Client: The target is chloroplastic plastocyanin from Pisum sativum: VEVLLGASDGGLAFVPSSLEVSAGETIVFKNNAGFPHNVVFDEDEIPAGVDASKISMPEEDLLNAPGETYSVKLDAKGTYKFYCSPHQGAGMVGQVTVN

The starting antibody Fv, with each chain numbered sequentially, is: VH: EVQLVQSGAEVKKPGASVKVSCKASGYSFARRMFHWVRQAPGQGLEWIGGIDVFIRETVYRRKFQGRVTMTADTSTSTVYMELSSLRSEDTAVYYCARLAASMSLDVWGQGTLVTVSS VL: DVQVTQSPSSLSASVGDRVTITCRSSQSVLSSNGVNWLSWYLHKPGKAPQLLIYEASSRASGVPDRFSGSGSGTDFTLTISSLQPEDFATYYCMQSLENPWTFGQGTKVEIK

Predicted starting complex, target first:
């Protein structure tokens, strides 16, 4: 399952911004823009017992160029909210539900 | 657990400045945005502005532009709000709050009373 | 600026009553992602505000299910299905779609 960072019109968004996956399914976040983006999971808006530091991009890392990727597998069932840290204030946020 | 702990109450004279601190605990301080909200006596909540710690950018409500400065110190996990040229109408409880991915203010500090009196 | 107006400004109610508070914004707060950036807070004197509802209708962690939110675009409702003694407080809605972020003027819920 692929999630684009940056809409084709240049918008600061994840595309799609909401998705459903099965436990253990790989999610590929792909920079679709000429501007840097990242993926950070909100430690208080993920299932109990999940360590946000294990599923978020490393601190200070960015996908700097179009086509760069970050992949993650989510095992615990529930809803995981995430954001792009440099664009959190602009509402660049998303969620994934693991069934 | 994530907590925001603010500095203690302040009494100031008109024309002075005040700097309120807000110390955060939590995994992702350096990749978070924090906001400041105040409540004057008998009034509702008023958003002042916010700081994005990661890119070190600020946004201020226009009425505070030029009087407010928000900063962050990642080594101490602390954000600051400084308000200058204080007036009696700046008497309020000042809160810091963390921005959640849901675009809501999910964790709040305990509040800091700032009293401006001559 | 997006103005947010609550109704009523205050109300008196008894324990067990159903309470409805409305929030109207001067512009839609529906984001391009189809999410309403509207949240509800509970505020008691001497306490920090507490997030109740985010995204118009989602309950924050630890918030009792007697609290519910509904609405979309410009018109939103917070409902307390059966008022409890700890629910006497002032309630605020906030829009976070457009800077500056704005709160409603508040609704004080008092014991009858």
């Amino acid at each position: 399952v692929e999630v684009l960072l940056g809409a084709s019109d240049g918008g600061l968004a994840f595309v799609p911004s909401s998705l459903e996956v099965s436990a253990g399914e790989t999610i590929v976040f792909k920079n679709n823009a000429g501007f840097p983006h990242n993926v950070v999971f909100d430690e208080d808006e993920i299932p109990a017992g999940v360590d946000a530091s294990k599923i978020s991009m490393p601190e200070e890392d960015l996908l700097n160029a179009p086509g760069e990727t970050y992949s993650v597998k989510l095992d615990a069932k529930g809803t995981y909210k995430f954001y792009c840290s440099p664009h959190q204030g602009a509402g660049m946020v998303g969620q994934v539900t693991v069934n | 657990e994530v907590q925001l702990v603010q500095s203690g109450a302040e009494v100031k004279k008109p024309g002075a400045s005040v700097k309120v601190s807000c110390k955060a605990s939590g995994y992702s301080f350096a990749r978070r945005m924090f906001h400041w909200v105040r409540q004057a006596p008998g009034q509702g909540l008023e958003w002042i502005g916010g700081i994005d710690v990661f890119i070190r950018e600020t946004v201020y409500r226009r009425k505070f532009q030029g009087r407010v400065t928000m900063t962050a110190d990642t080594s101490t996990s602390t954000v600051y709000m400084e308000l200058s040229s204080l007036r009696s109408e700046d008497t309020a409880v000042y809160y810091c709050a963390r921005l959640a991915a849901s675009m809501s203010l999910d964790v709040w500090g305990q509040g800091t009373l700032v009293t401006v009196s001559s | 600026d997006v103005q947010v107006t609550q109704s009523p400004s205050s109300l008196s109610a008894s324990v067990g009553d159903r309470v409805t508070i409305t929030c109207r914004s001067s512009q839609s707060v529906l984001s391009s992602n189809g999410v309403n950036w509207l949240s509800w807070y509970l505020h008691k004197p001497g306490k920090a505000p507490q997030l109740l509802i985010y995204e118009a209708s989602s309950r924050a962690s630890g918030v009792p299910d007697r609290f519910s939110g509904s609405g979309s675009g410009t018109d939103f409702t917070l409902t307390i299905s059966s008022l409890q003694p700890e629910d006497f407080a002032t309630y605020y809605c906030m829009q976070s779609l457009e800077n500056p972020w704005t709160f409603g003027q508040g609704t004080k819920v008092e014991i009858k």

Consultant: All the structures and binding outcomes here are computed predictions, and none has been measured.

Client: Could heavy D52N with light W37R cost the binder some of its grip on the target?

Consultant: No, the predicted grip tightens greatly. In CDR-H2, heavy Asp52 only grazes target Ser85 and Pro86, whereas asparagine hydrogen-bonds to the Ser85 backbone, plausibly because its amide offers a donor that aspartate lacks. In CDR-L1, light Trp37 rests against target Val93, while arginine just brushes that residue and Gly91. The substitutions arrive together, so neither gets sole credit. Both enter the template, the best design so far, on which each new trial builds.

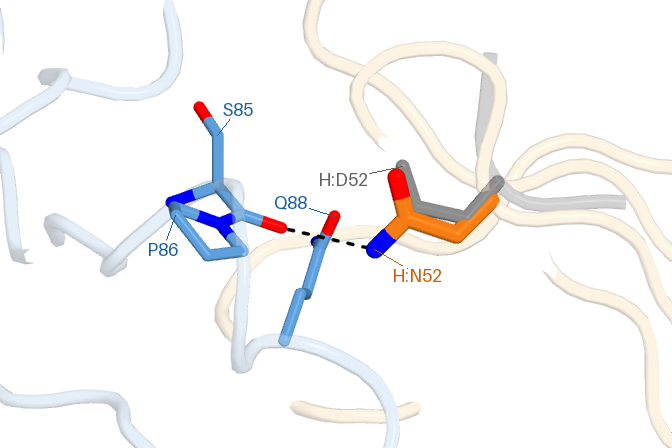
Heavy D52N beside target Ser85, Pro86 and Gln88, with the old side chain gray, the new one orange and target residues blue. In every panel, a dashed line is a polar contact in that particular model; only those that persist from model to model count as bonds in the text.

Client: Does heavy I55Y compromise recognition of the target?

Consultant: Yes, predicted recognition is compromised. Either side chain at this CDR-H2 position lies against target Pro86. Hydrogen bonds shift elsewhere: some form, but heavy Ser28 loses its bond to target Glu43, and heavy Arg31 its backbone bond to target Ser85. The bulkier ring may disturb how the loops sit. The template keeps isoleucine.

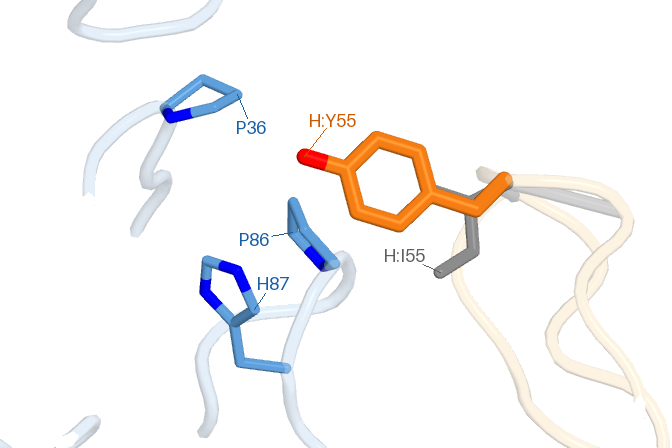
Heavy I55Y with target Pro36, Pro86 and His87.

Client: Could you give me your best estimate of whether heavy E57D strengthens, weakens or preserves binding?

Consultant: Weakens, by this estimate. Neither acid at this CDR-H2 position touches the target consistently, so direct contacts do not explain it. Backbone hydrogen bonds from heavy Arg31 to target Ser85 and from heavy Leu99 to target Gln88 disappear, suggesting an indirect effect. Glutamate stays.

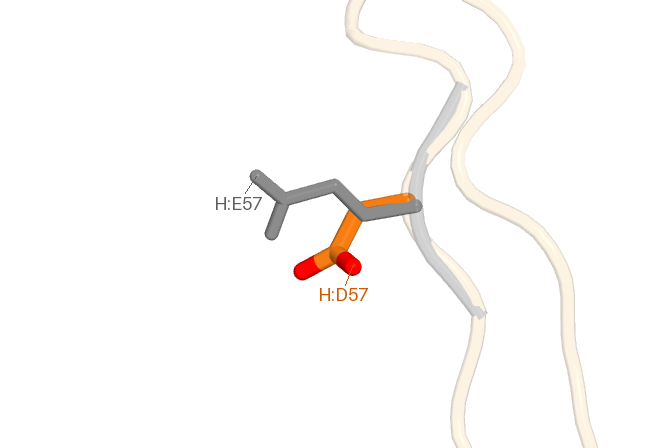
Heavy E57D, with no target residue near enough to draw.

Client: Does heavy N52Q with light E55D help or hurt?

Consultant: Neither; predicted binding is about the same. Heavy Gln52 keeps the bond to the backbone of target Ser85, reaches that of Gly89 and leans on Pro86. In CDR-L2, the shorter light Asp55 preserves the salt bridge to target Lys81. However, heavy Tyr27 loses its packing against target Glu43, Ala52 and Ser53, perhaps offsetting the gains. Neither substitution is kept.

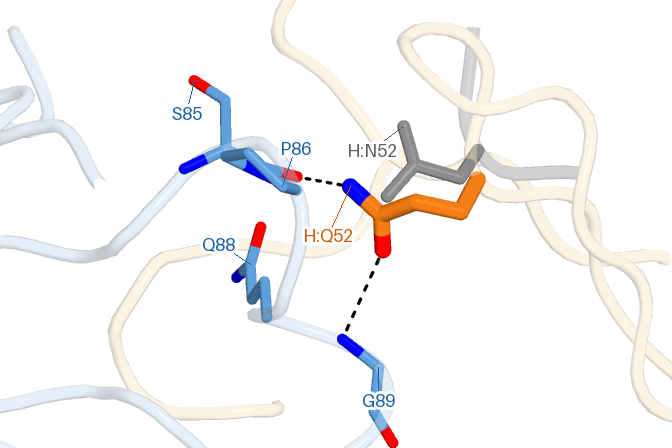
Heavy N52Q among target Ser85, Pro86, Gln88 and Gly89.

Client: In the computational model, does heavy R31T tighten or loosen the complex?

Consultant: It tightens the modelled complex. Heavy Arg31, in CDR-H1, lies against target Val40 and Glu59 and bonds to the Met57 backbone, while its own backbone bonds to target Tyr83 and Ser85. Threonine gives up Met57 but keeps that packing, and its side chain both nestles against Tyr83 and hydrogen-bonds to it. Its backbone now bonds to target Ser85 and Gln88. A compact, branched residue with a hydroxyl seems to suit this partly nonpolar patch. Heavy Thr31 joins the template.

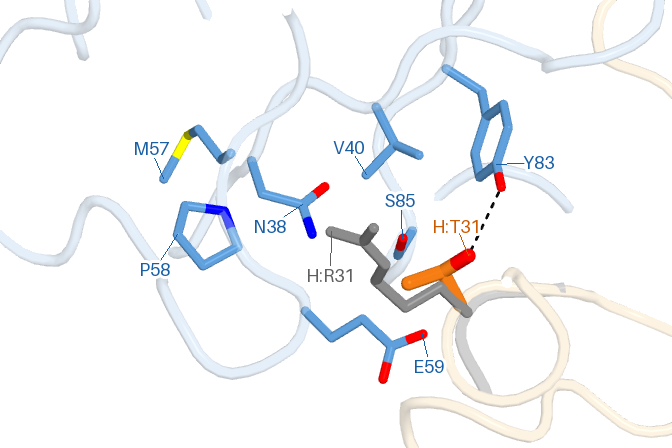
Heavy R31T with target residues including Val40, Met57, Glu59, Tyr83 and Ser85.

Client: Could heavy T31K cost the binder some of its grip?

Consultant: Yes, the predicted grip loosens. Like arginine, lysine touches target Val40 and Glu59 and reaches the Met57 backbone. It forfeits threonine's contacts with target Tyr83 and the backbone bond to Gln88, and a positive charge near Glu59 apparently does not repay that. Threonine stays.

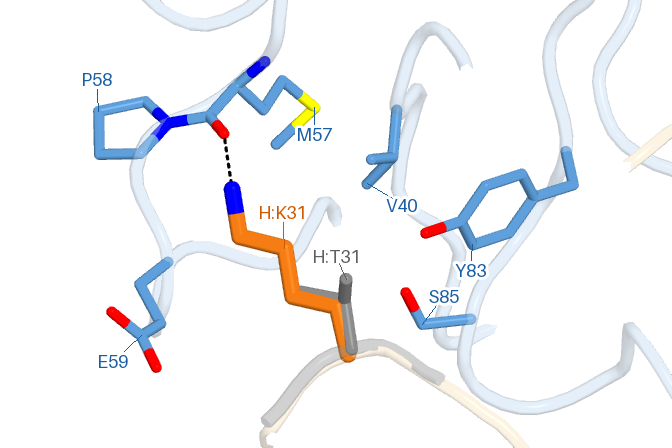
Heavy T31K near target Val40, Met57, Glu59 and Tyr83.

Client: Does heavy T31K combined with heavy A100S compromise recognition?

Consultant: No, predicted recognition is essentially unaffected. Heavy Lys31 still lacks the contacts with target Tyr83, but here retains the backbone bond to Gln88, and heavy Ser102 gains a hydrogen bond to target Lys81. Since lysine alone does worse, heavy A100S appears to compensate. The effect is probably indirect, as alanine and serine at this CDR-H3 position both merely skim target Asp42 and Glu45. The template is unchanged.

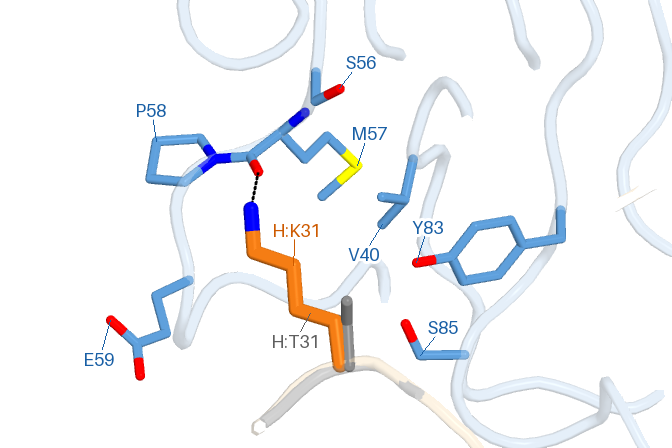
Heavy T31K in the paired trial, with target Val40, Ser56, Met57, Glu59 and Tyr83.

Client: What is your best estimate for heavy S28K with heavy S102H: is binding strengthened, weakened or preserved?

Consultant: Greatly weakened, by this estimate. In the template, heavy Ser28 in CDR-H1 hydrogen-bonds to target Glu43. Heavy Ser102 in CDR-H3 holds target Glu45 through both backbone and side chain, and touches Lys81. The variant cannot be placed reliably on the target, so its contacts are unknown. Larger residues may crowd these sites, but this trial cannot divide the blame. Both are dropped.

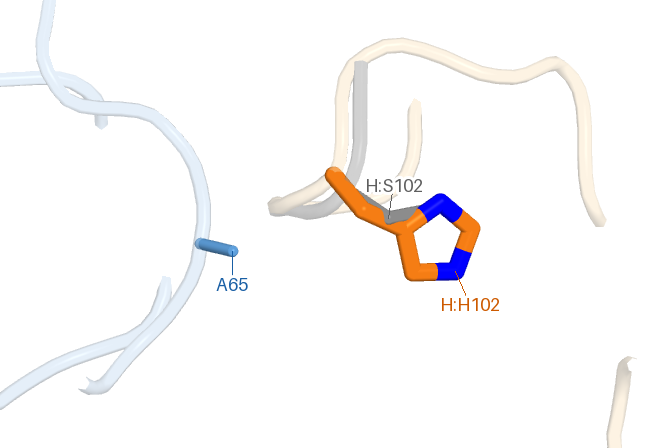
Heavy S102H with target Ala65, the old binder overlaid on the new pose.

Client: Does heavy S28K alone help or hurt?

Consultant: It hurts predicted binding badly. Lysine abandons serine's bond to target Glu43 and lies against Glu59 instead, while neighbouring heavy Tyr27 loses its packing with target Glu43, Ala52 and Ser53. I infer that the long side chain shifts CDR-H1, even though its charge looks suited to an acidic surface. Serine stays.

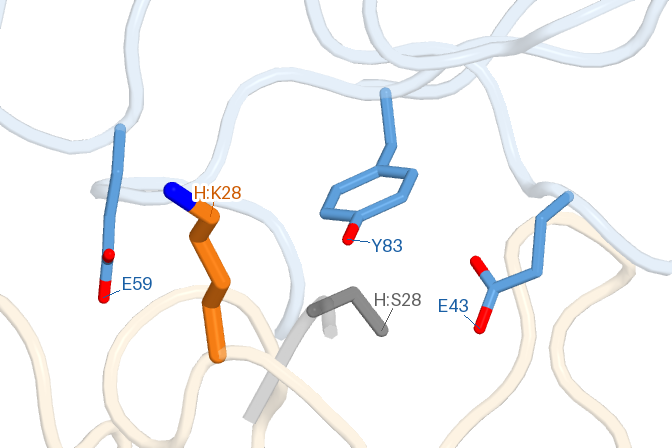
Heavy S28K with target Glu43, Glu59 and Tyr83.

Client: In the model, does light V35I tighten or loosen the complex?

Consultant: Neither; the modelled complex is about as tight as before. This CDR-L1 position makes no lasting target contact with either residue, so the added carbon presumably has little to act on. Elsewhere, heavy Tyr27 gains hydrogen bonding to target Ser53, and light Asn33 leaves target Ser17. The template keeps valine.

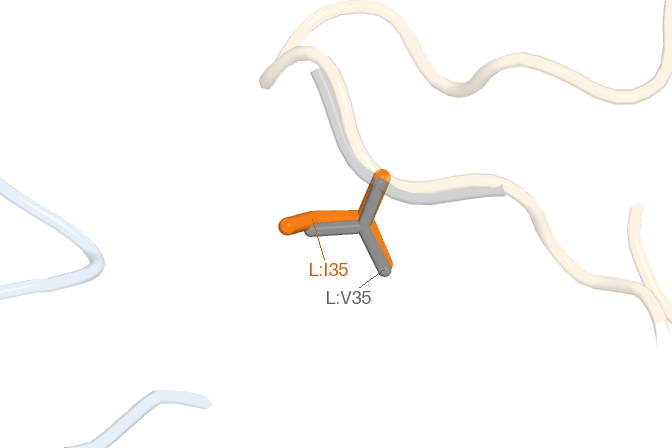
Light V35I, with no target residue close enough to show.

Client: Could heavy S28G cost the binder some of its grip?

Consultant: No, the predicted grip stays much as before. Glycine loses the hydrogen bond to target Glu43 and only brushes Glu59. That bond therefore seems dispensable, which suggests that lysine's penalty here comes from the bulk or charge it adds. The template retains serine.

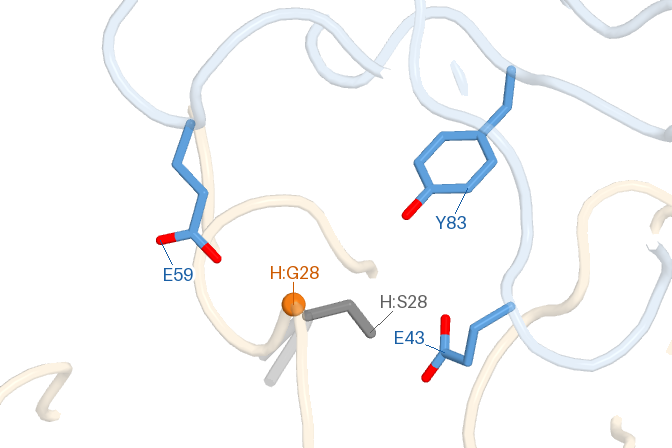
Heavy S28G beside target Glu43, Glu59 and Tyr83.

Client: Does light R37V with light E55D compromise recognition?

Consultant: Yes, predicted recognition is severely compromised. In the template, light Arg37 grazes target Gly91 and Val93, and light Glu55 forms a salt bridge with target Lys81. No trustworthy arrangement emerges for the variant, so contacts cannot explain the loss. Light E55D is tolerated alongside heavy N52Q, which casts suspicion on the valine, but neither light substitution is tested alone. Both are discarded.

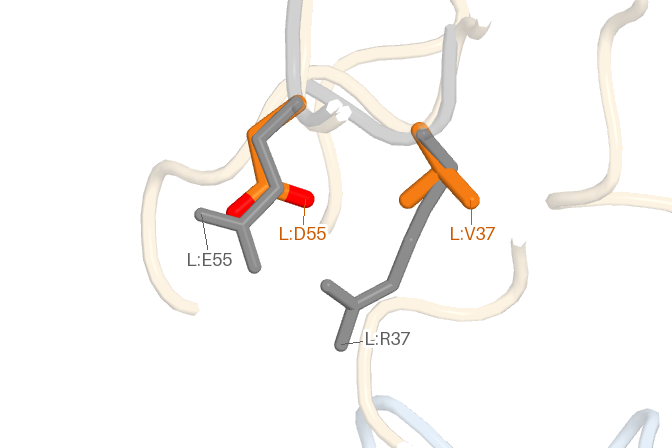
Light E55D and light R37V, with the old binder overlaid on the new pose and no target residue near enough to draw.

Client: By your best estimate, does heavy T31S strengthen, weaken or preserve binding?

Consultant: Weakens it sharply, by this estimate. Serine makes backbone bonds to target Tyr83 and Ser85, but loses threonine's packing against Val40, Glu59 and Tyr83, its side-chain bond to Tyr83 and its backbone bond to Gln88. The residues differ by just a methyl group, which probably both fills space and orients the hydroxyl. Threonine stays.

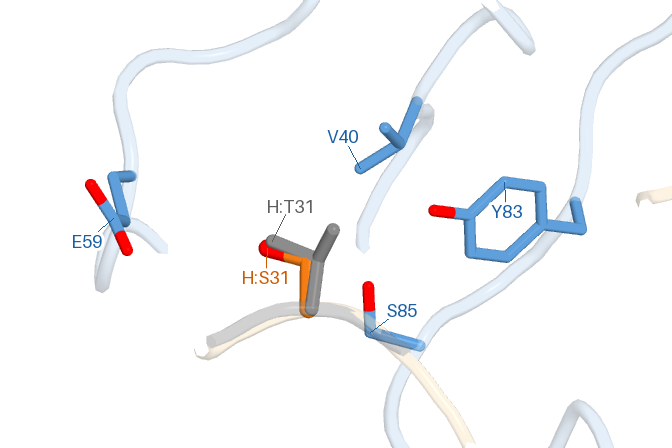
Heavy T31S with target Val40, Glu59, Tyr83 and Ser85.

Client: Does heavy D106N help or hurt?

Consultant: It helps predicted binding. Heavy Asp106, in CDR-H3, puts a negative charge close to target Asp42 and Asp44. Asparagine has nearly the same shape without the charge, and hydrogen-bonds to Asp44, so a repulsion likely becomes an attraction. It enters the template.

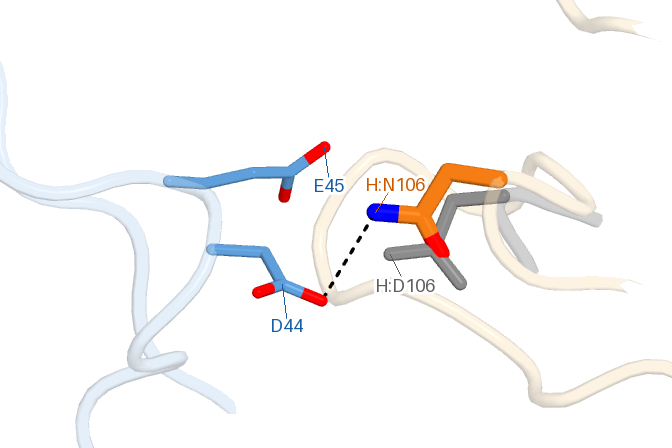
Heavy D106N beside target Asp44 and Glu45.

Client: Which design comes out best overall?

Consultant: The one carrying heavy R31T, D52N and D106N with light W37R. It is predicted to bind far better than the start, and its interface is modelled with confidence. Its sequence is: VH: EVQLVQSGAEVKKPGASVKVSCKASGYSFATRMFHWVRQAPGQGLEWIGGINVFIRETVYRRKFQGRVTMTADTSTSTVYMELSSLRSEDTAVYYCARLAASMSLNVWGQGTLVTVSS VL: DVQVTQSPSSLSASVGDRVTITCRSSQSVLSSNGVNRLSWYLHKPGKAPQLLIYEASSRASGVPDRFSGSGSGTDFTLTISSLQPEDFATYYCMQSLENPWTFGQGTKVEIK

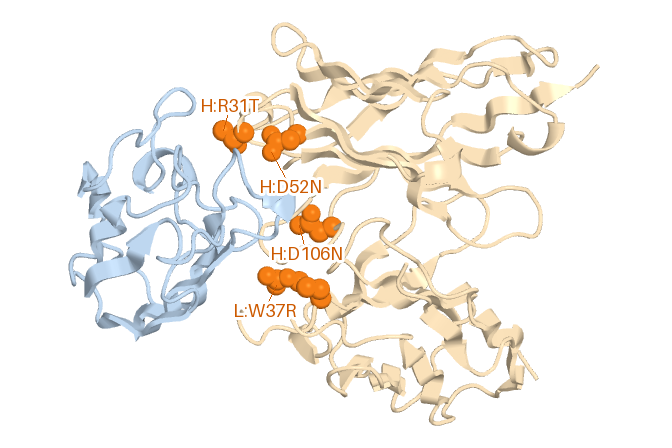
The whole final complex, with the target pale blue, the binder pale orange and side chains that differ from the start as orange spheres.

Client: So what does this target want from a binder?

Consultant: The predictions favor an interface carried mostly by the heavy chain. At the target's acidic loop, heavy Arg32 pairs with Asp42 and Glu43, heavy Arg98 pairs with Glu43 and Asp44, and heavy Ala101 and Ser102 hydrogen-bond to Glu45. Heavy Phe54 and Ile55 cover target Pro86, heavy Met103 covers target Gly91 and Val93, and an acid at light 55 meets target Lys81.

Among the positions varied, they favor threonine at heavy 31, for packing plus hydrogen bonding, and a neutral amide at heavy 106. An amide at heavy 52, facing the target backbone, and arginine at light 37 are supported as a pair. Heavy 28 does best kept small.

They argue against an acid at heavy 106, lysine at heavy 28, serine or an uncompensated long basic residue at heavy 31, tyrosine at heavy 55 and shortening heavy Glu57. On this acidic surface, the predictions favor removing repulsion and fitting closely over simply adding positive charge.